# Mutating a nanobody against a molybdopterin synthase sulfur carrier subunit

Target, the molybdopterin synthase sulfur carrier subunit from Chloroflexota (possibly one domain of it): MQVNFSATYRNITGIRSFELDVNDGDTVSDGIQKILKLYPELRVHWMNEAGELHAHLTVILNKADILSLSEGLDTPLKPDDIFDFVPPVGGG

Starting binder, a 114-residue nanobody (VHH): QVQLVESGGGLVQAEGSLRLSCLVSGDGFNTYSIGWYRQAPGKQREFVARILKSGSIDYADSVRGRFTISKDNSKKTLYLQMGSLQPEDTAVYYCRLSSWPSYWGQGTQVTVSS

Computed backbone of the complex, before any changes:
């Protein structure tokens, strides 16, 4: 599946996008864990010290925020899916 | 803390059946998706079946129609009824509770002889 990094995450990783290898039955949660294994420099930006994902991390799956999906982080991934990771913007 | 304990594995002849159980201790049994994965020697761990938070059921294509996943909320136990077993189903079967991070059991060996 395709992974896109926007703004700050692009600067941190040094890449705009890459293809993530996903297995049958992988979820959004599995996809995020695989990305963090490939780009461990993202951990401090995506996770707190307890190892939980930051509540303000915006994860987009196929143009939908995962918070709008009924299964959230458990949403199954397909090979033609697209992740977009968007850093928070100021002014909330 | 959550712990998952699989049981019911063993040696079975091809075309046979087994029923796996996964007892979940602690909280979270009804909060997260729960499912089965398997790993054959020299292969990556692969998805088998899961029950989503919504109650919807998802199967890998390789087991659809042969395996049935179910759970008993009062016993906090996940089941996998495996039928029409083939040698290719030989693997260690793992129970997974899909929190962040996920909890995994230690696995139960299933061996299908020809």
């Amino acid at each position: 599946m395709q992974v896109n990094f926007s703004a700050t995450y692009r600067n941190i990783t040094g890449i705009r996008s890459f293809e993530l290898d996903v297995n049958d039955g992988d979820t959004v949660s599995d996809g995020i864990q695989k990305i963090l294994k490939l780009y461990p420099e993202l951990r401090v930006h995506w996770m707190n010290e307890a190892g939980e994902l930051h509540a303000h991390l915006t994860v987009i799956l196929n143009k939908a925020d995962i918070l709008s999906l009924s299964e959230g982080l458990d949403t199954p991934l397909k090979p033609d899916d697209i992740f977009d990771f968007v850093p928070p913007v100021g002014g909330g | 803390q959550v712990q998952l304990v699989e049981s019911g594995g063993g040696l079975v002849q091809a075309e046979g059946s087994l029923r796996l159980s996964c007892l979940v201790s602690g909280d979270g049994f009804n909060t997260y998706s729960i499912g089965w994965y398997r790993q054959a020697p020299g292969k990556q761990r692969e998805f088998v079946a899961r029950i989503l938070k919504s109650g919807s059921i998802d199967y890998a294509d390789s087991v659809r129609g042969r395996f049935t996943i179910s759970k008993d909320n009062s016993k906090k136990t996940l089941y996998l009824q495996m039928g029409s077993l083939q040698p290719e189903d030989t693997a260690v079967y793992y129970c997974r509770l899909s929190s962040w991070p996920s909890y995994w059991g230690q696995g139960t060996q299933v061996t299908v002889s020809s």

The site combines helical target residues (S29, D30, I32, Q33, L36) with loop residues (N23 to G25, T27, M47, G51 to L53, S70 to G72, D74, P76). Numbering is sequential along each chain, with no antibody scheme.

All structures and binding effects here, however plausible, are computed rather than measured. Each design mutates the best design so far and is compared with it. The starting nanobody has no reliable pose on the target.

## Design 1: W100G

The mutation removes the large indole of binder W100, in CDR3, which has no assignable contacts yet. Per the model, W100G probably lowers affinity. The variant also lacks a reliable pose, so contacts cannot explain the drop, and W100 stays.

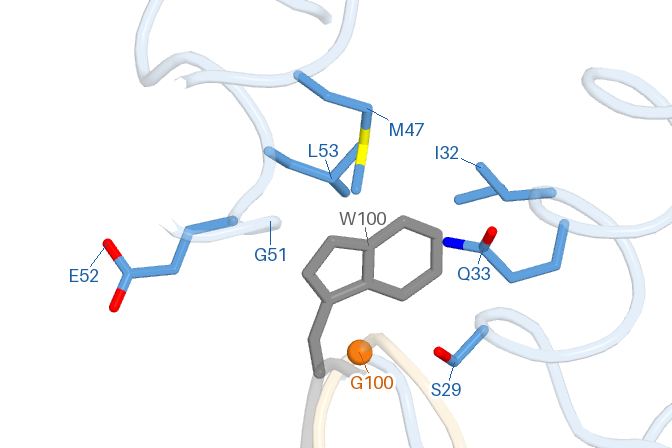
W100G near target S29, I32, Q33, M47 and L53, with the old side chain gray, the new one orange and target residues blue. The close-ups each come from a single predicted structure, whose polar contacts are dashed; the text goes by what most predictions agree on, which may be fewer bonds.

## Design 2: D58L

Binder D58, a CDR2 acid with no known partner, becomes a hydrophobic leucine. The predicted verdict is that D58L destabilizes binding. No dependable pose emerges to suggest why, and the mutation is dropped.

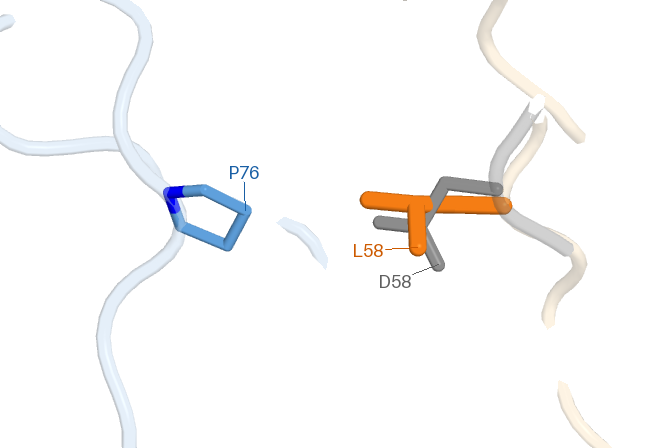
D58L near target P76.

## Design 3: S33K

A long, positive lysine replaces binder S33 in CDR1, whose contacts are likewise undefined. Once S33K is in the sequence, affinity is expected to be lower. The binding geometry remains uncertain, and the serine stays.

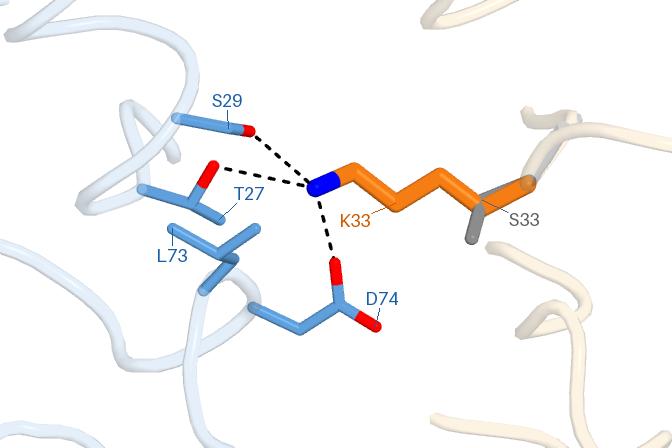
S33K near target T27, S29, L73 and D74, with the old binder laid onto the new pose.

## Design 4: R50K and K53S

In the binder's CDR2, R50 becomes lysine and K53 becomes serine, removing one positive charge overall. Neither has established contacts. Per the model, the pair probably lowers affinity. There is still no trustworthy pose, and the effects cannot be separated. Both are discarded.

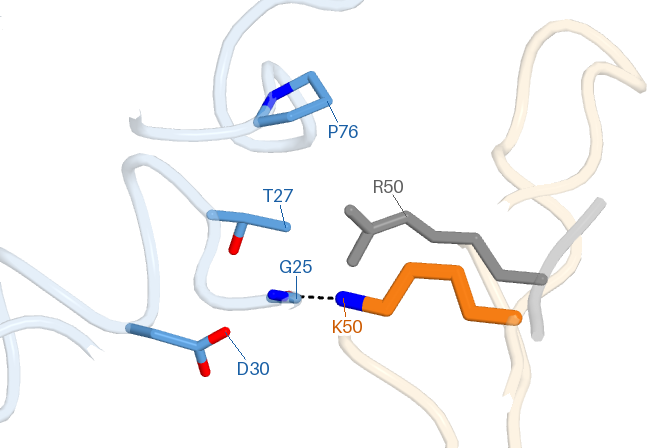
R50K near target G25, T27, D30 and P76.

## Design 5: K53R and D58Y

Binder K53 keeps its charge as arginine, while D58 trades its acid for an aromatic ring. Their partners are still unknown. The computed verdict on the pair is destabilizing for binding. With no reliable pose to interpret, the cause is unclear, and the starting sequence remains the best design so far.

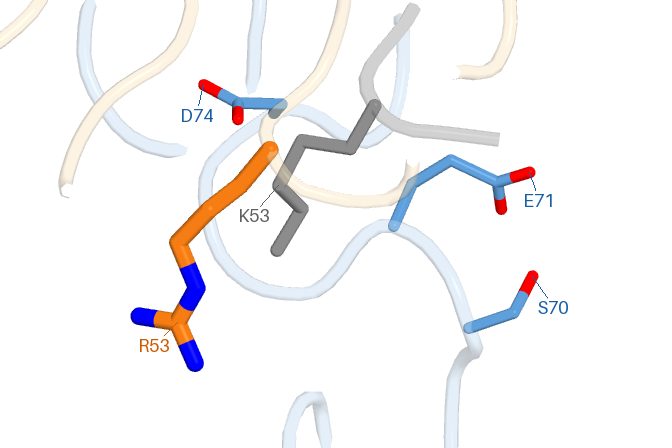
K53R near target S70, E71 and D74.

## Design 6: Y32H

Binder Y32 in CDR1, also without defined contacts, becomes the smaller, more polar histidine. With Y32H in place, affinity is predicted to be higher.

The nanobody now has a usable pose, in which H32 only grazes target D74. So faint a contact hardly explains the gain, and an indirect effect on the shape of CDR1 is possible. Y32H is carried forward.

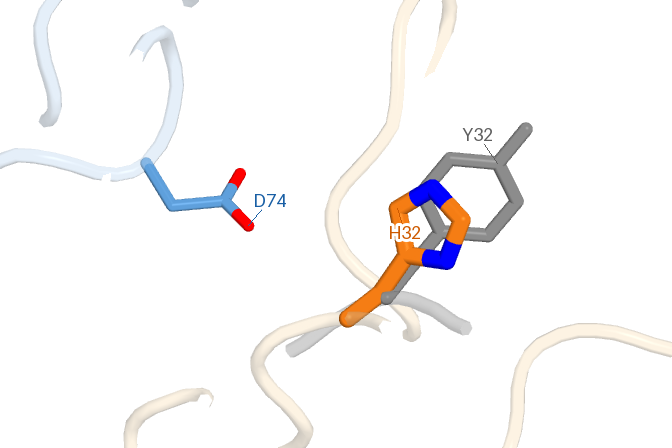
Y32H near target D74.

## Design 7: K53R and S98G

Binder K53 becomes arginine, and S98 in CDR3 becomes glycine. K53 hydrogen bonds to the backbone of target S70 and E71, packs against E71, and bonds to it through its own backbone too. S98 just brushes target D74. Per the model, the pair probably boosts affinity.

R53 keeps the lysine's contacts and adds a salt bridge to E71. G98 still only brushes D74, but binder S99 gains backbone hydrogen bonds to target S29 and D74 and packs against L73. Arginine's broad charged tip may suit the acidic loop, and glycine may let CDR3 settle closer, but neither mutation can be credited alone. Both are kept.

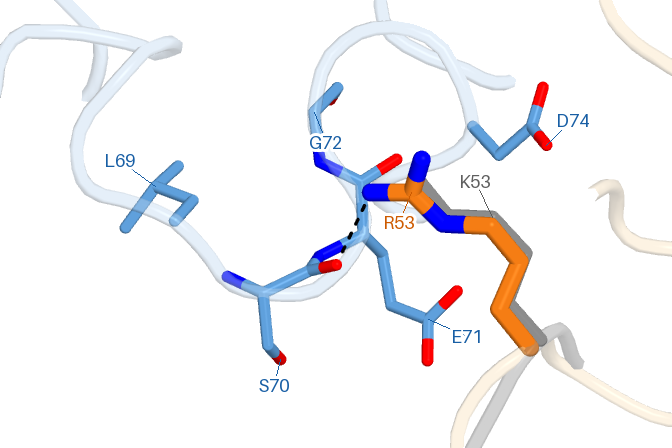
K53R near target L69, S70, E71, G72 and D74.

## Design 8: R50T and R96Q

Two binder arginines become neutral residues. R50 lies against target G25 and hydrogen bonds to its backbone, while R96, in CDR3, forms a salt bridge with target D30. The predicted verdict is strongly destabilizing for binding.

The pose is no longer reliable. Threonine probably cannot reach G25 and glutamine cannot form a salt bridge, though their shares of the loss are unknown. Both arginines stay.

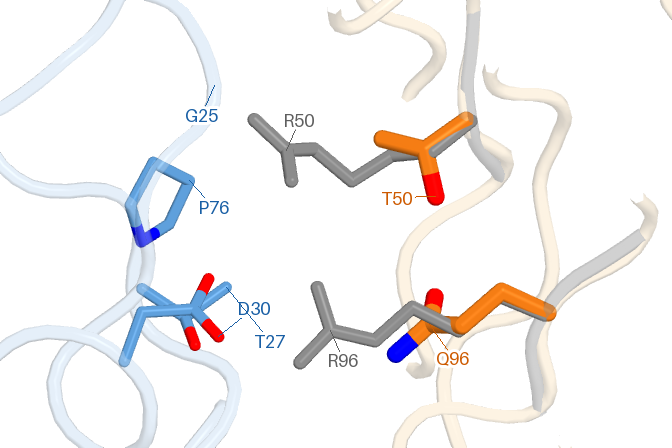
R50T and R96Q near target G25, T27, D30 and P76, with the variant laid onto the earlier design's pose.

## Design 9: G98R

Binder G98, at the fringe of target D74, gains a long positive side chain. Once G98R is in the sequence, modelled affinity is lower.

R98 only skims D74 and forms no salt bridge. Binder S99 shifts its packing from target L73 and D74 to T27, gaining hydrogen bonds to S29 and the L73 backbone. Binder S33 loses its backbone bond to D74. The arginine seems to disturb its neighbors without finding a partner, and it is dropped.

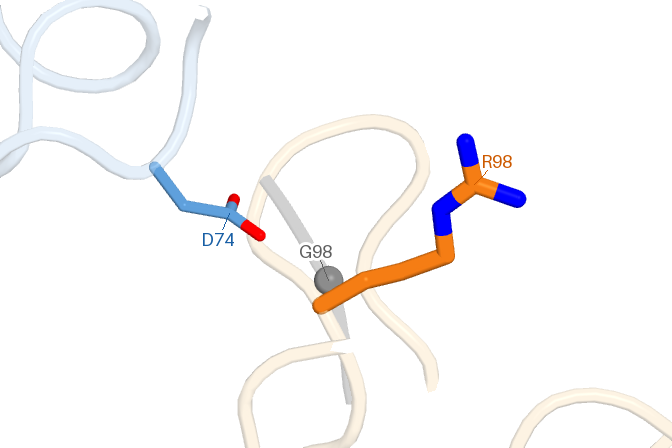
G98R near target D74.

## Design 10: S33H

Histidine replaces binder S33, which packs against target D74 and hydrogen bonds to it through both side chain and backbone. Per the model, S33H probably lowers affinity sharply.

No dependable pose survives. A small hydroxyl suits a close approach to a carboxylate, and the ring may be too bulky, as the lysine in design 3 may have been. S33 stays.

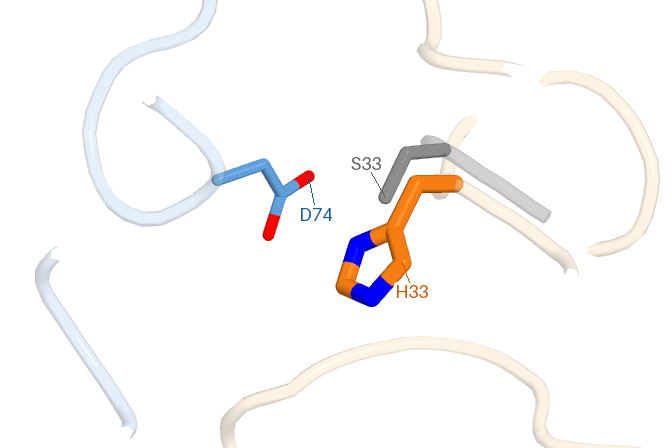
S33H near target D74.

## Design 11: R50P

Proline replaces binder R50, which packs on target G25 and bonds to its backbone. The computed verdict is heavily destabilizing for binding.

The model can no longer place the nanobody reliably. Proline has no hydrogen bond donor and may also distort the strand at the base of CDR2. The mutation is discarded.

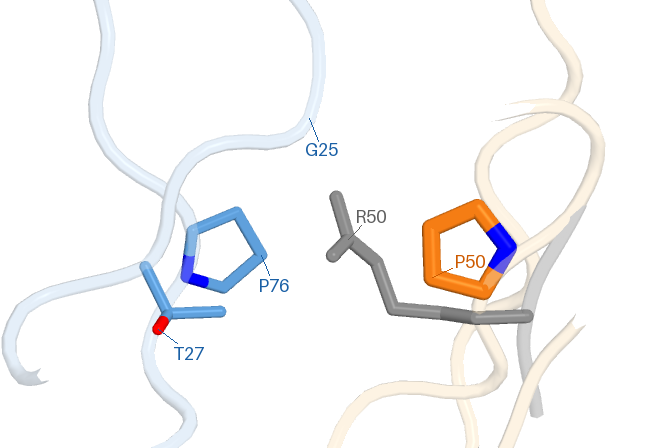
R50P near target G25, T27 and P76, with the variant laid onto the earlier design's pose.

## Design 12: S54F

Binder S54 in CDR2, which hydrogen bonds to target E71 through side chain and backbone, becomes phenylalanine. With S54F in the sequence, affinity is expected to be lower.

F54 rests against target S70, but both bonds to E71 vanish. Binder S33 and S99 lose their backbone bonds to target D74, and S99 stops packing against it. A nonpolar ring appears to be a poor substitute for a hydroxyl beside this acid, so S54 stays.

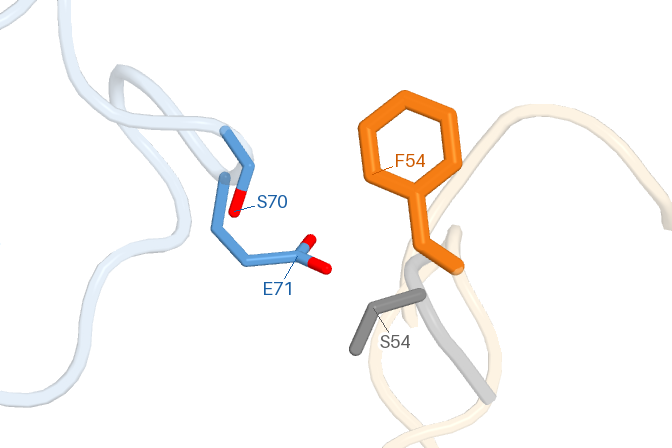
S54F near target S70 and E71.

## Design 13: G98Y

Binder G98, still in only glancing contact with target D74, becomes tyrosine. Per the model, G98Y probably boosts affinity.

Y98 packs against target T27. Binder S33 loses its backbone bond to target D74, while R53 loses its bond to the S70 backbone and its own backbone bond to E71. The new packing may outweigh these losses. Since arginine fared worse here, the benefit probably comes from the flat, uncharged ring more than from size. G98Y is carried forward.

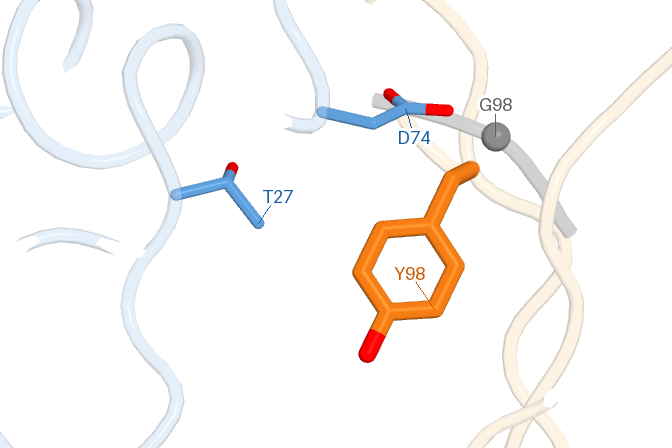
G98Y near target T27 and D74.

## Design 14: R96N

Binder R96, the salt bridge partner of target D30, becomes a short, neutral asparagine. The predicted verdict is severely destabilizing for binding.

The pose becomes unreliable. Unlike design 8, this isolates position 96, and it suggests that an amide lacks the charge and reach that D30 calls for. R96 stays.

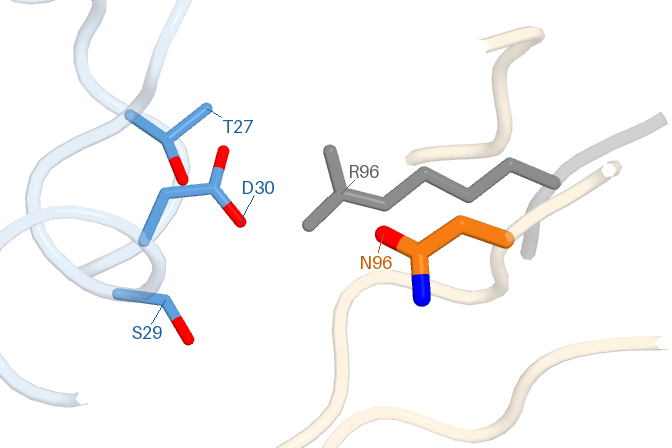
R96N near target T27, S29 and D30.

## Design 15: R50F

Phenylalanine replaces binder R50, which still lies against target G25 and bonds to its backbone. Once R50F is in the sequence, computed affinity is much lower.

No trustworthy pose remains. The ring offers bulk but cannot donate a hydrogen bond, so packing alone is probably insufficient here. The mutation is dropped.

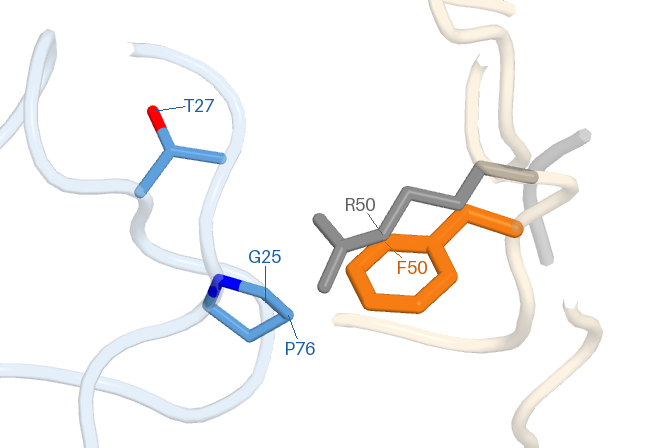
R50F near target G25, T27 and P76.

## Design 16: R53P and D58P

Two prolines enter the binder's CDR2, replacing R53, which bonds to the backbone of target E71, and D58, which grazes target P76. Per the model, the pair probably lowers affinity greatly.

The binding geometry becomes uncertain. The arginine's donors are gone and either proline could deform CDR2, so neither can be singled out. Both are discarded.

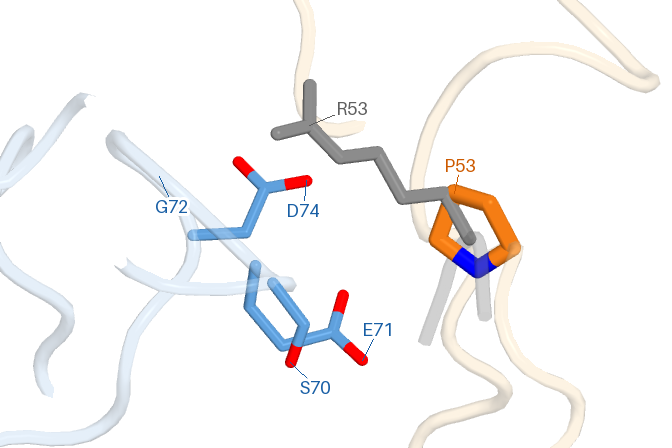
R53P near target S70, E71, G72 and D74, with the variant laid onto the earlier design's pose.

## Design 17: R50P

Proline again replaces binder R50 and its contacts with target G25, this time with Y98 present. The modelled verdict is strongly destabilizing for binding.

As in design 11, no reliable pose is found. The added packing of Y98 apparently cannot compensate, and R50 stays.

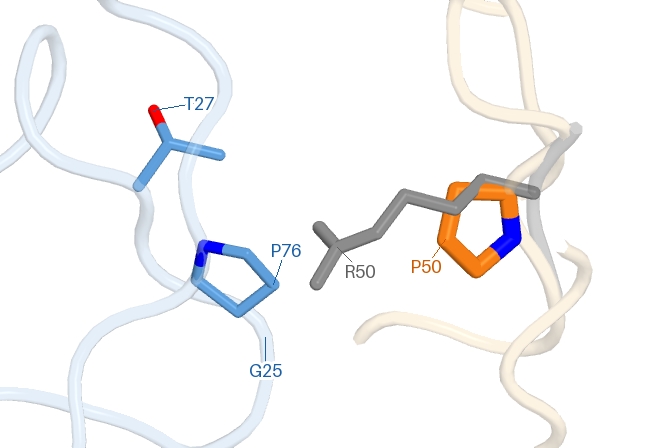
R50P near target G25, T27 and P76, with the variant laid onto the earlier design's pose.

## Design 18: S33Y and R53K

Binder S33, hydrogen bonded to target D74, becomes tyrosine. Binder R53, bonded to the backbone of target E71, returns to lysine. With both in the sequence, affinity is predicted to be far lower.

The nanobody loses its dependable pose. K53 was compatible with a pose in design 6, and larger residues at 33 have fared poorly, so crowding by tyrosine is the likelier cause, though it is not isolated. Neither mutation is kept.

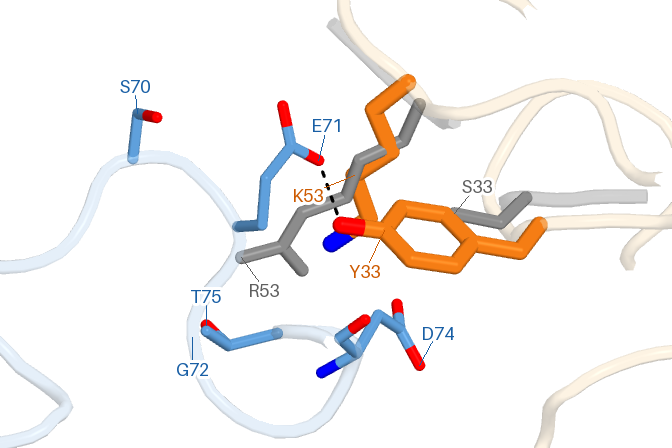
S33Y and R53K near target S70, E71, G72, D74 and T75.

## The best design overall

Design 13 is the best, carrying Y32H, K53R and S98Y (by way of glycine): QVQLVESGGGLVQAEGSLRLSCLVSGDGFNTHSIGWYRQAPGKQREFVARILRSGSIDYADSVRGRFTISKDNSKKTLYLQMGSLQPEDTAVYYCRLYSWPSYWGQGTQVTVSS

It is predicted to bind far better than the start, with moderate confidence in the interface.

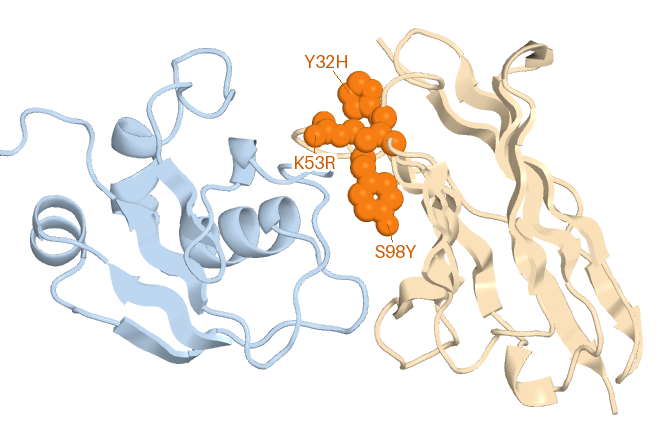
The final complex, with the target pale blue, the binder pale orange and side chains that differ from the start as orange spheres.

## What this target wants from a binder

The predictions favor polar partners for the target's acids and exposed backbone. Binder R96 supplies a long positive side chain for target D30, and R50 a long hydrogen bond donor for the G25 backbone. Small hydroxyls at S33 and S54 suit target D74 and E71, respectively. Binder R53 bonds to the E71 backbone, although its advantage over lysine is never isolated.

The models also favor aromatic packing from CDR3. Binder Y98 covers target T27, while W100 lies against target S29, I32, Q33, L36, M47 and L53 and bonds to the G51 backbone, which fits the predicted cost of removing it. Binder F47 and L52 pack on target G25 and E71, respectively, but are not varied. Histidine is preferred to tyrosine at 32, for reasons the contacts leave open.

The predictions argue against replacing R50, neutralizing R96, enlarging S33 or S54, shrinking W100, or putting leucine at 58 or prolines in CDR2. Extra positive charge does not automatically help on this acidic surface: lysine at 33 and arginine at 98 are both expected to weaken binding.